The target is a VapA/VapB family virulence-associated protein from Bacteroidota, perhaps one domain of it, and the binder is a minibinder of 80 residues. Structures and outcomes alike are computed here, not measured in the laboratory.

Target sequence: MALSKEHREAAASEAKKFFNGKISDNELNECLTTVKSGSNSVPAQGSFICAVFYWRIHLVQGSKSFTGNAGGIGFVGGGSTNGDIYLASGVSINELLNNTTSFQFNSAAVYLNVNFFDTNSKFLGSYQGGGIGTCPGTGGGTGVWS

Starting binder sequence: SLFSEESLKEQFYEMVDQILPNASEEQKEELLSLYYEFADVMDSGNEEDLKKLLERMGKFLKENFGIEFDVEEVLDFFLQ

Structure prediction before any mutation:
């Protein structure tokens, strides 16, 4: 599914606001570039549920599943999406699957973006999917692939 | 990490301050408590505990912030 440029730009803007000095400029720039124009990717499915300040995000890539808990801006709803994980420069899918410990997310109508980081706040990659959803919001939290 | 256990409380409060800038410390503590309870309930999968948690959160949000939602509709999303 082709994702709209408007959704990717909005997700990048929200990610920039979220990180406000929390990660290095180099990692932020890598994240924003990947969110806006990433092309090296693997397919993945996503779903999420939100209850105001609590978000549960689930992704499937191959035989691995990501489960994340986040606090964030939202109301009540959920959704499911199909898309891809776009890998950061020099990051393999195995590094992302093995090392993810935290994430930042952005959701809009029919769009979910999840940006993955390791324990040192190294940006690993960006899930971007489109589908069905009714809960726009942004936030961040922790999660792992298993 | 962005939400390591050492920084989770502080980062959660920062997000709440962006949305509800007038929330008291006690209100933010309750929101964080609800967050942890949701994580636990979702890990266990207990439907009755989830419903009770949604009802408690709904009462809290309505009384403190005027925020309302349909508990049964949310419960249906969680159980799919």
């Amino acid at each position: 599914m082709a994702l709209s440029k408007e959704h990717r730009e909005a997700a990048a803007s929200e990610a920039k606001k979220f990180f406000n000095g929390k990660i290095s400029d180099n990692e932020l720039n890598e994240c924003l570039t990947t969110v806006k124009s990433g092309s090296n990717s693997v397919p993945a499915q996503g779903s999420f549920i939100c209850a105001v300040f609590y978000w549960r995000i689930h992704l499937v890539q191959g035989s691995k599943s990501f489960t994340g808990n986040a606090g964030g801006i939202g109301f009540v709803g959920g959704g499911s999406t199909n898309g891809d994980i776009y890998l950061a420069s020099g990051v393999s899918i195995n590094e992302l699957l093995n090392n993810t410990t935290s994430f930042q997310f952005n959701s809009a109508a029919v769009y979910l973006n999840v940006n993955f980081f390791d324990t040192n706040s190294k940006f690993l990659g960006s899930y971007q999917g489109g589908g069905i959803g009714t809960c726009p919001g942004t936030g961040g939290g922790t999660g792992v692939w298993s | 990490s962005l939400f390591s256990e050492e920084s989770l409380k502080e980062q959660f409060y920062e997000m709440v301050d962006q949305i509800l800038p007038n929330a008291s410390e006690e209100q933010k503590e309750e929101l964080l408590s609800l967050y942890y309870e949701f994580a636990d309930v979702m890990d266990s999968g207990n439907e009755e505990d989830l419903k009770k948690l949604l009802e408690r959160m709904g009462k809290f949000l309505k009384e403190n912030f005027g925020i309302e939602f349909d508990v049964e509709e949310v419960l249906d999303f969680f159980l799919q």

The starting design was a small helical protein lying across a largely nonpolar face of the target. Its N-terminal loop, with Leu2 and Phe3, met the target's Phe18, Phe19 and Phe117 and the glycines at 140 and 141. Helix 1 ran over target Phe53, Gly71 and Gly72. Helix 2 placed Tyr35 against target Tyr54 and the 69 to 71 strand, while the C-terminal helix set Phe77 and Phe78 near target Ile49, Ala51 and Gly77. Two salt bridges sat among these contacts: binder Glu14 with target Lys22, and binder Asp43 with target Arg56.

Trial 1 made the replacements L2S/D43E, and together they were predicted to be harmful, so the starting design stayed the current lead. Leu2, in the N-terminal loop, had packed on target Phe19, Ile23 and Phe117; Asp43, in helix 2, had paired with Arg56. Neither new side chain could be placed reliably in the model. Serine is small and polar, probably a poor filler among phenylalanines, but the share owed to D43E is unknown.

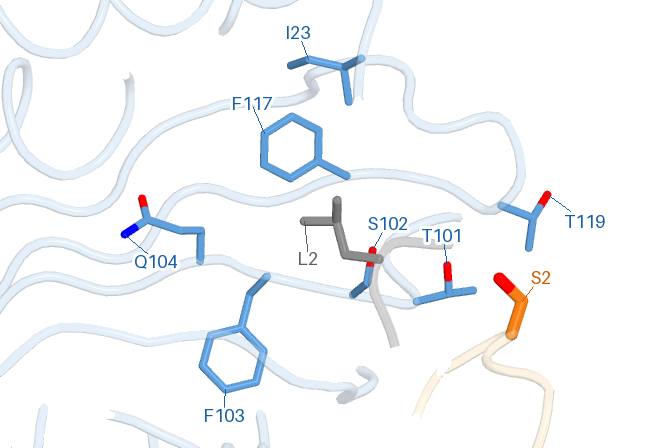
L2S, with the variant laid onto the earlier design's pose, near target Phe19, Ile23 and Phe117; the old side chain is gray, the new one orange and the target's residues blue. Here and below, any dashes link polar atoms that lie close in one sampled model; the text follows the consensus of the predictions, so the two can differ.

Trial 2 combined F3W/E68Q/F77W. The set was predicted to be harmless but no improvement, and the lead was unchanged. Trp3 still covered target Phe18 and the glycines at 140 and 141, and added Phe19, Ser102 and Phe103. Trp77, in helix 4, kept its place on target Gly77 and Gly78, and position 68 had no steady contact either way. One large aromatic apparently served about as well as another at these two sites.

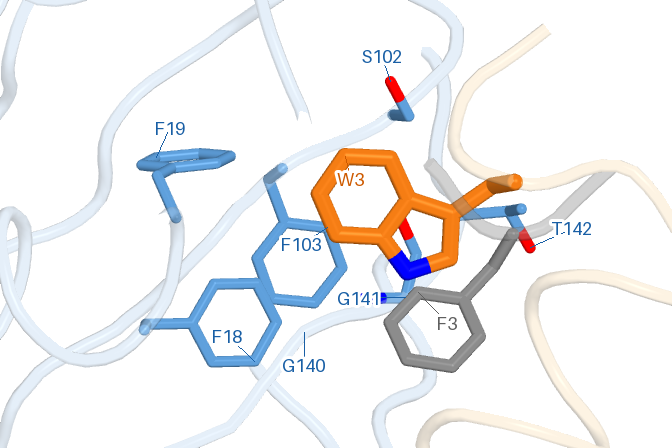
F3W beside target Phe18, Phe19, Ser102, Phe103, Gly140 and Gly141.

Trial 3 tested L31I alone, and the modelled interaction got stronger; the replacement was carried forward. Residue 31, in helix 2, packed on target Phe53 before and after. Leucine and isoleucine are equal in size and differ only in branching, so a better fit against that ring is possible. Nearby, binder Leu34 also reached Phe53, while Phe3 shifted from the glycines toward Phe19 and Phe117.

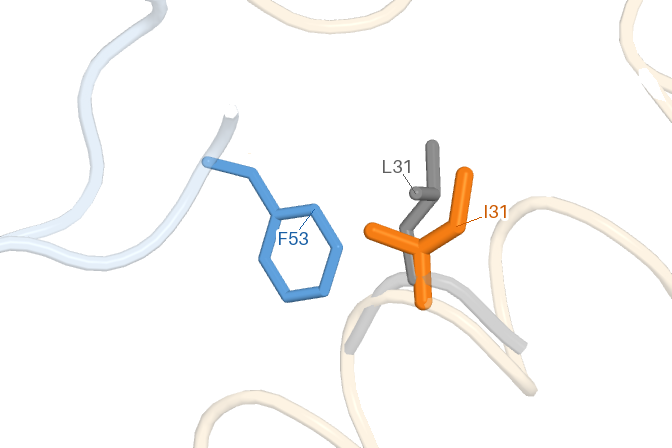
L31I against target Phe53.

Trial 4 added I19A/F77L, a pair predicted to be helpful, and both entered the current lead. Ala19, in helix 1, still touched target Ile73, and Leu77 still rested on target Gly77, so two smaller side chains held their main contacts. Binder Met57 now packed on target Ala51 and Val52. The contacts do not show which replacement mattered.

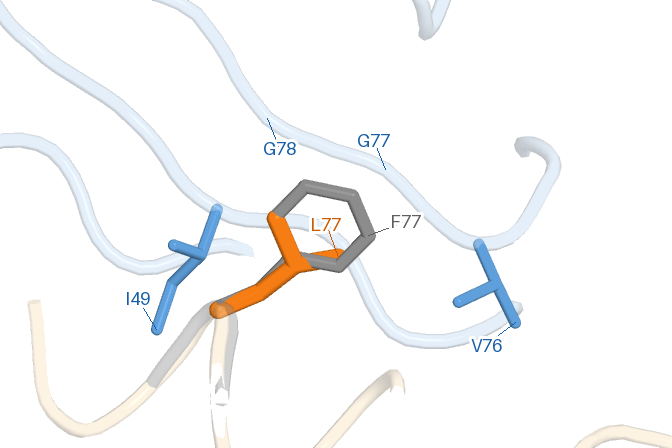
F77L near target Ile49, Val76, Gly77 and Gly78.

Trial 5 brought in V16L/I67M/F78L, which was predicted to diminish binding severely, and none of it was kept. Position 16 grazed target Ile73 in both versions, and position 67 had no steady contact. Phe78, in helix 4, had covered Ile49, Cys50 and Ala51; Leu78 held only Ile49. Contacts with Lys22 and Asn69 also disappeared elsewhere. The size of the fall is hard to assign to any one replacement.

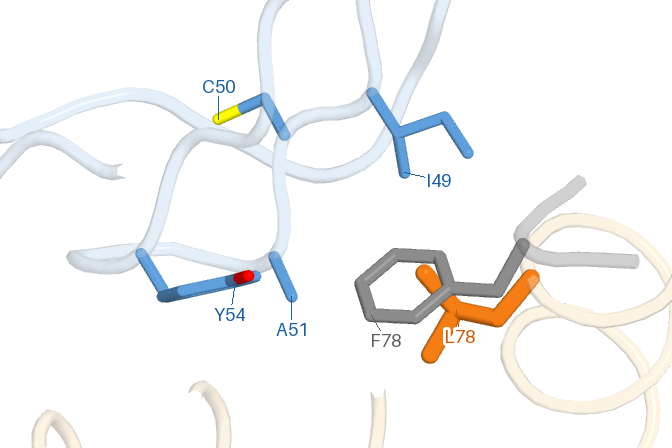
F78L near target Ile49, Cys50, Ala51 and Tyr54.

Trial 6 joined M57F/F78K and left the prediction essentially level, so the lead stood. Phe57, in helix 3, stayed on target Val52 and Phe53 but left Ala51. Lys78 kept only Ile49, the same narrowing seen with leucine, yet without a penalty for the pair. Lost contact at position 78 is therefore a weak explanation for the preceding result, unless M57F offset it here.

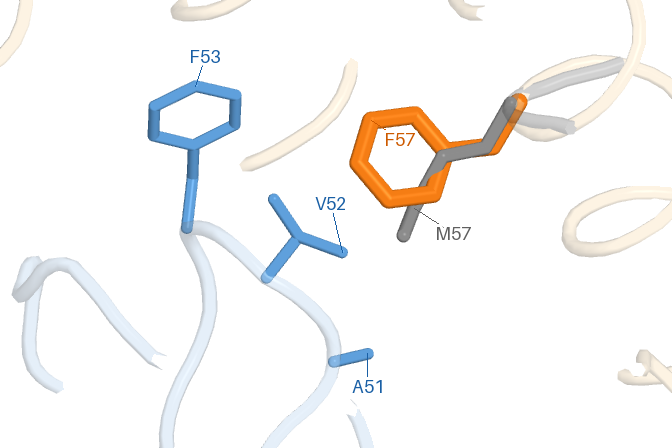
M57F near target Ala51, Val52 and Phe53.

Trial 7 paired Y35W/F69N, and the modelled interaction got weaker; the lead was retained. In helix 2, Trp35 covered the same target residues as Tyr35, from Phe53 to Gly71, but its side-chain hydrogen bond moved from the backbone of Asn69 to that of Ala70. In the loop before helix 4, Phe69 had packed on target Val76, which Asn69 of the binder only grazed. A small polar side chain probably suits that nonpolar neighbor less well, though Y35W may also have contributed.

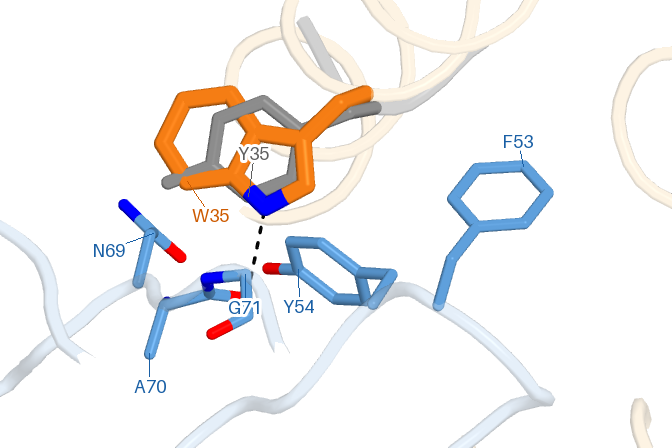
Y35W beside target Phe53, Tyr54, Asn69, Ala70 and Gly71.

Trial 8 made F3Q/F69L, a combination predicted to be harmful and not carried forward. Phe3 had been surrounded by target Phe18, Ser102, Phe103, Phe117 and Gly140. Gln3 kept Ser102 and gained a side-chain hydrogen bond to the backbone of Asp118, but that was likely poor compensation for a lost aromatic surface. Leu69, like asparagine before it, scarcely met Val76, so both positions remain suspects.

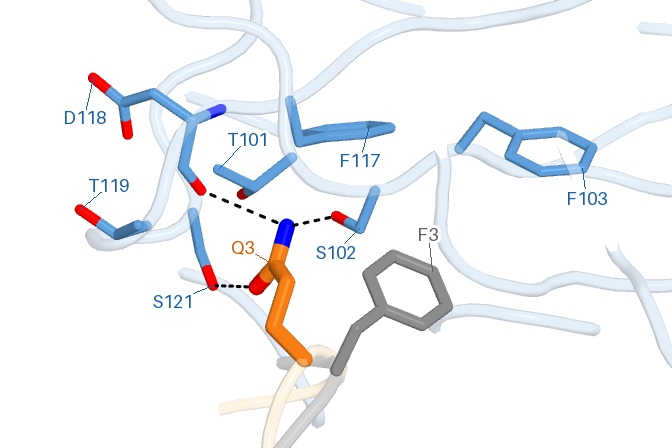
F3Q near target Ser102, Phe103, Phe117, Asp118 and Ser121.

Trial 9 changed a single residue, M42W, and was predicted to be strongly harmful; methionine stayed. Met42, in helix 2, had packed on target Tyr54 and Arg56, with its own backbone hydrogen-bonded to Arg56. The model gave no dependable placement for Trp42. Tryptophan is much bulkier, and the space beside Tyr54 and Arg56 may not admit it.

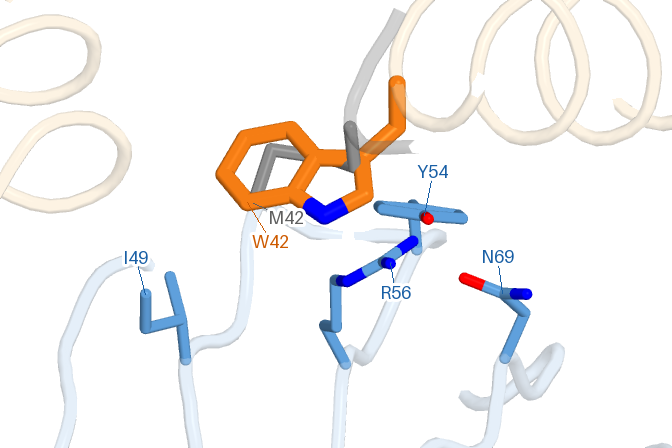
M42W near target Ile49, Tyr54, Arg56 and Asn69.

Trial 10 introduced Q11M/F38L, which was predicted to boost binding by a large margin, and both became part of the lead. Gln11, in helix 1, had touched target Phe18 and Lys22; Met11 kept Phe18 and exchanged the lysine for Gly71 and Gly140. Leu38, in helix 2, held Tyr54 and added Phe53. A nonpolar side chain at position 11 probably matches this surface better, but the pair was never separated.

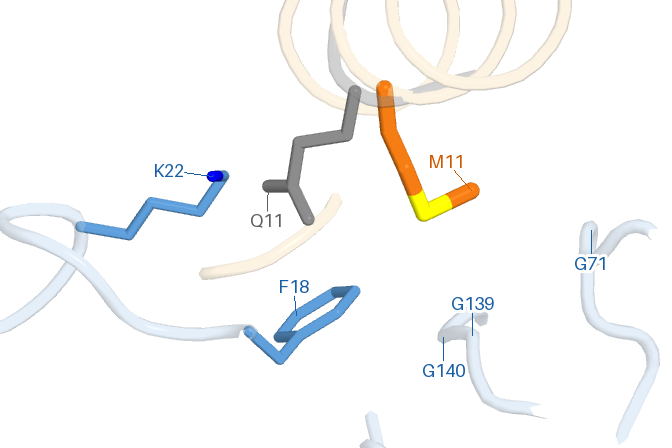
Q11M near target Phe18, Lys22, Gly71 and Gly140.

Trial 11 altered neighbors in helix 2, L38V/A39M, and the modelled interaction became far weaker, leaving the lead as it was. Val38 kept Tyr54 but lost Phe53, while Met39 still packed on target Asn69 as alanine had. The shorter valine may reach less of the surface, and the larger methionine may crowd it; the trial cannot tell these apart.

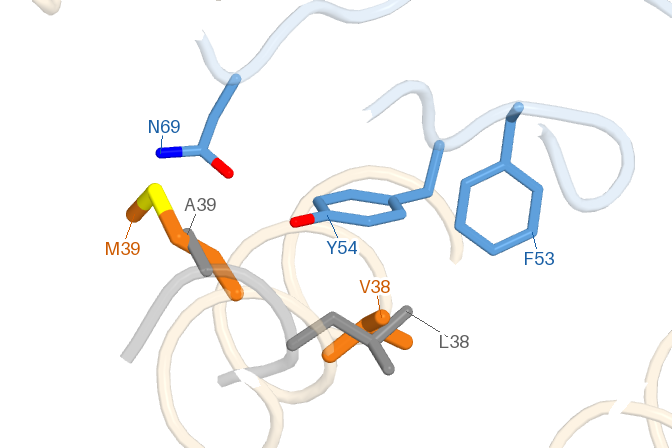
L38V and A39M near target Phe53, Tyr54 and Asn69.

Trial 12 combined F3L/A19R/Y35L, a set predicted to be harmful, so it was set aside. Leu3 met Phe19, Ser102 and Phe117 but left Phe18 and the glycines. Arg19 stayed on Ile73 and added a side-chain hydrogen bond to its backbone. Leu35 kept Phe53, Tyr54 and Gly71 but gave up Asn69, Ala70 and both backbone hydrogen bonds. Leucine cannot make such side-chain bonds, a likely part of the cost.

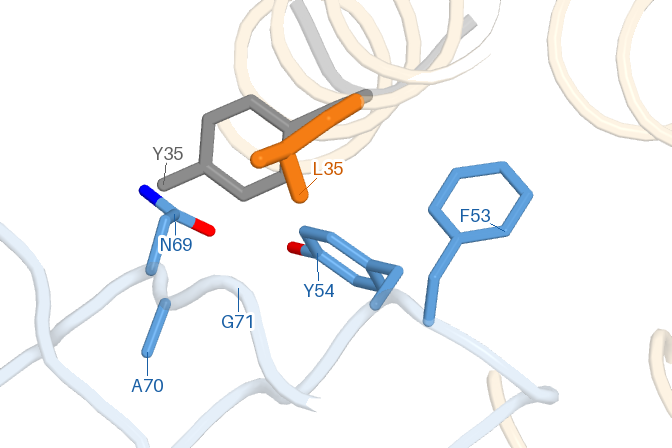
Y35L beside target Phe53, Tyr54, Asn69, Ala70 and Gly71.

Trial 13 made S1D/L8F/V74A, together predicted to be helpful, and all three joined the lead. Asp1 kept the backbone-to-backbone hydrogen bond with Thr119 and also packed on that residue. Phe8, in helix 1, covered target Gly71 and Gly141, where leucine had only brushed Gly140. Ala74, in helix 4, nearly lost Val76, but binder Glu73 and Leu77 now packed there. The larger surface of Phe8 is one plausible source of the gain.

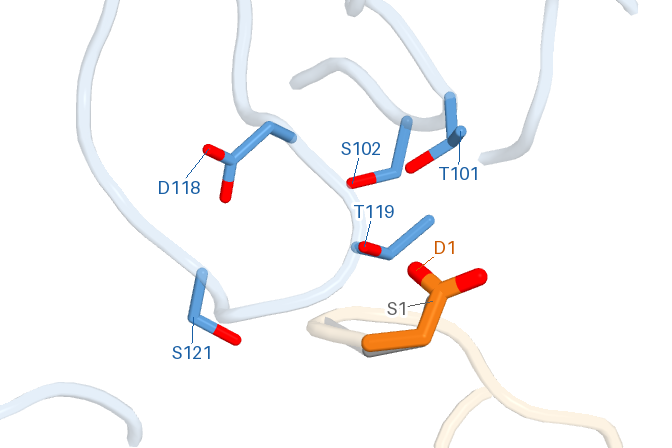
S1D near target Ser102, Asp118, Thr119 and Ser121.

Trial 14 tested E73Q by itself and was predicted to be neutral, so glutamate remained. In helix 4, both side chains packed on target Val76. They are similar in size, and the model showed no charged target partner for Glu73, so losing its charge probably mattered little.

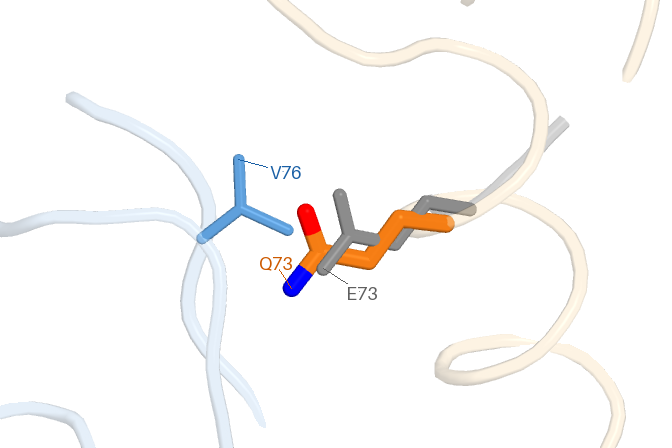
E73Q beside target Val76.

Trial 15 changed Y35Q/M42E, and binding was predicted to diminish greatly; neither was kept. Gln35 held Phe53, Tyr54 and a side-chain hydrogen bond to the backbone of Ala70, but lost Asn69 and Gly71. Glu42 gained a salt bridge with Arg56 and a hydrogen bond to Tyr54, while its backbone bond to Arg56 vanished. The new charge pairing evidently did not make up for the other losses, among them the aromatic ring at position 35.

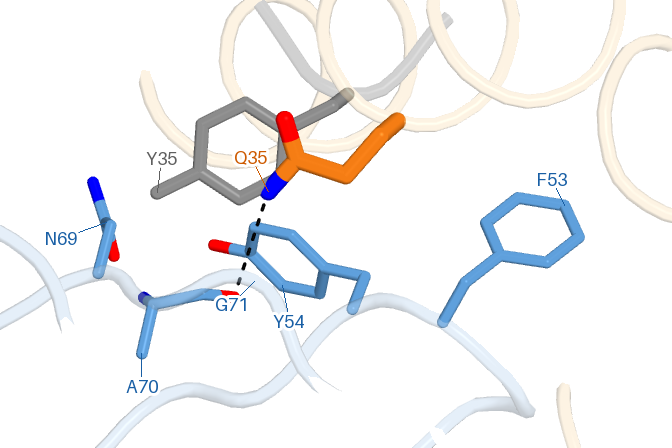
Y35Q beside target Phe53, Tyr54, Asn69, Ala70 and Gly71.

Trial 16 tested A39S alone and was predicted to make no real difference, so alanine stayed in the lead. Ser39 packed on target Asn69 just as Ala39 had. The two side chains are close in size, which may be why the site accepted either.

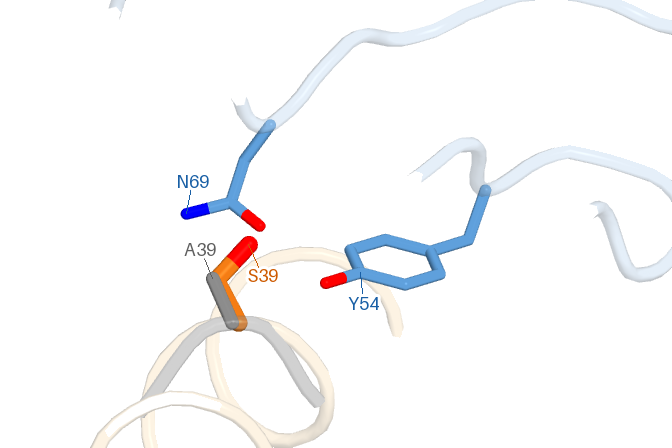
A39S near target Tyr54 and Asn69.

Trial 17 made F3H/E14F/D43Y, and the modelled interaction became far weaker, so all three were rejected. None of the new side chains had a dependable placement. The lead's Phe3 had packed on Phe18, Ser102 and the glycines at 140 and 141, while Glu14 and Asp43 had paired with Lys22 and Arg56. Both acidic partners were removed at once, a likely cost, though no single replacement can be blamed.

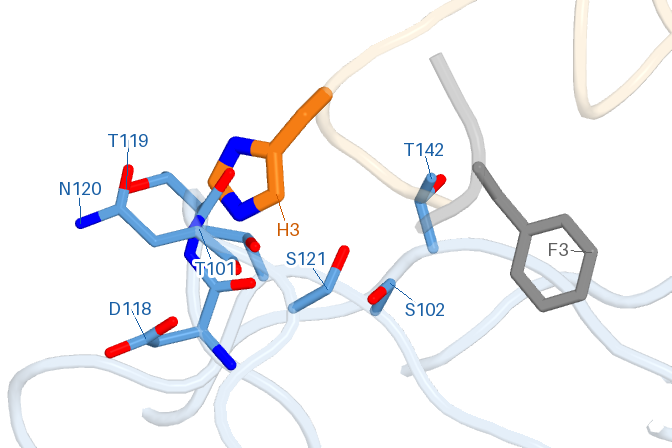
F3H, with the variant laid onto the earlier design's pose, near target Ser102, Asp118, Thr119, Asn120 and Ser121.

The best design overall was the lead set in trial 13, which carries S1D, L8F, Q11M, I19A, L31I, F38L, V74A and F77L. It is predicted to bind far more strongly than the starting design.

Final binder sequence: DLFSEESFKEMFYEMVDQALPNASEEQKEEILSLYYELADVMDSGNEEDLKKLLERMGKFLKENFGIEFDVEEALDLFLQ

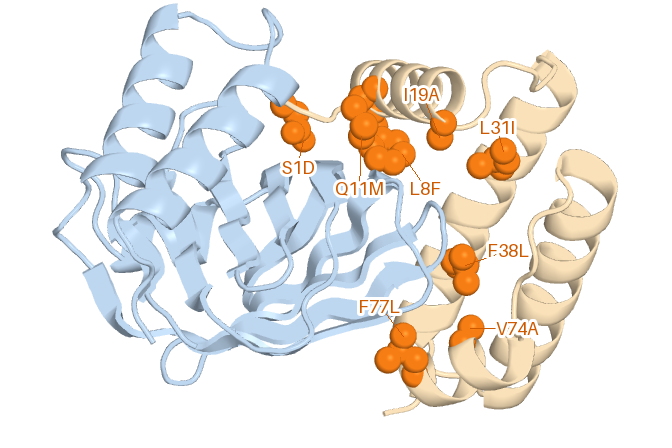
The whole final complex, with the target in pale blue, the binder in pale orange and the side chains that differ from the start as orange spheres.

What this target appears to want is a broad nonpolar binder surface with a few well-placed polar contacts. At position 3, the predictions favor a large aromatic: tryptophan was tolerated, whereas sets containing glutamine, leucine or histidine all did worse. Tyrosine is favored at position 35, where it combines ring contacts with hydrogen bonds to the backbone of the 69 to 70 strand; sets with tryptophan, leucine or glutamine there all fell. Position 42 favors methionine, with the clearest warning against tryptophan, which failed alone.

Methionine at 11, phenylalanine at 8 and leucine at 38 came with gains, but always in company. Isoleucine at 31 earned its place alone. Position 39 calls for something small, as serine matched alanine and the set with methionine did badly. Phenylalanine at 69 looks worth keeping, since both sets that replaced it weakened. Position 77 is more permissive, and the evidence at 78 is mixed. Acidic residues at 14 and 43, facing Lys22 and Arg56, are also sensible to keep, though their replacements were never tested alone. The predictions advise against polar substitutes for the aromatics at 3 and 35, and against bulk at 39 and 42.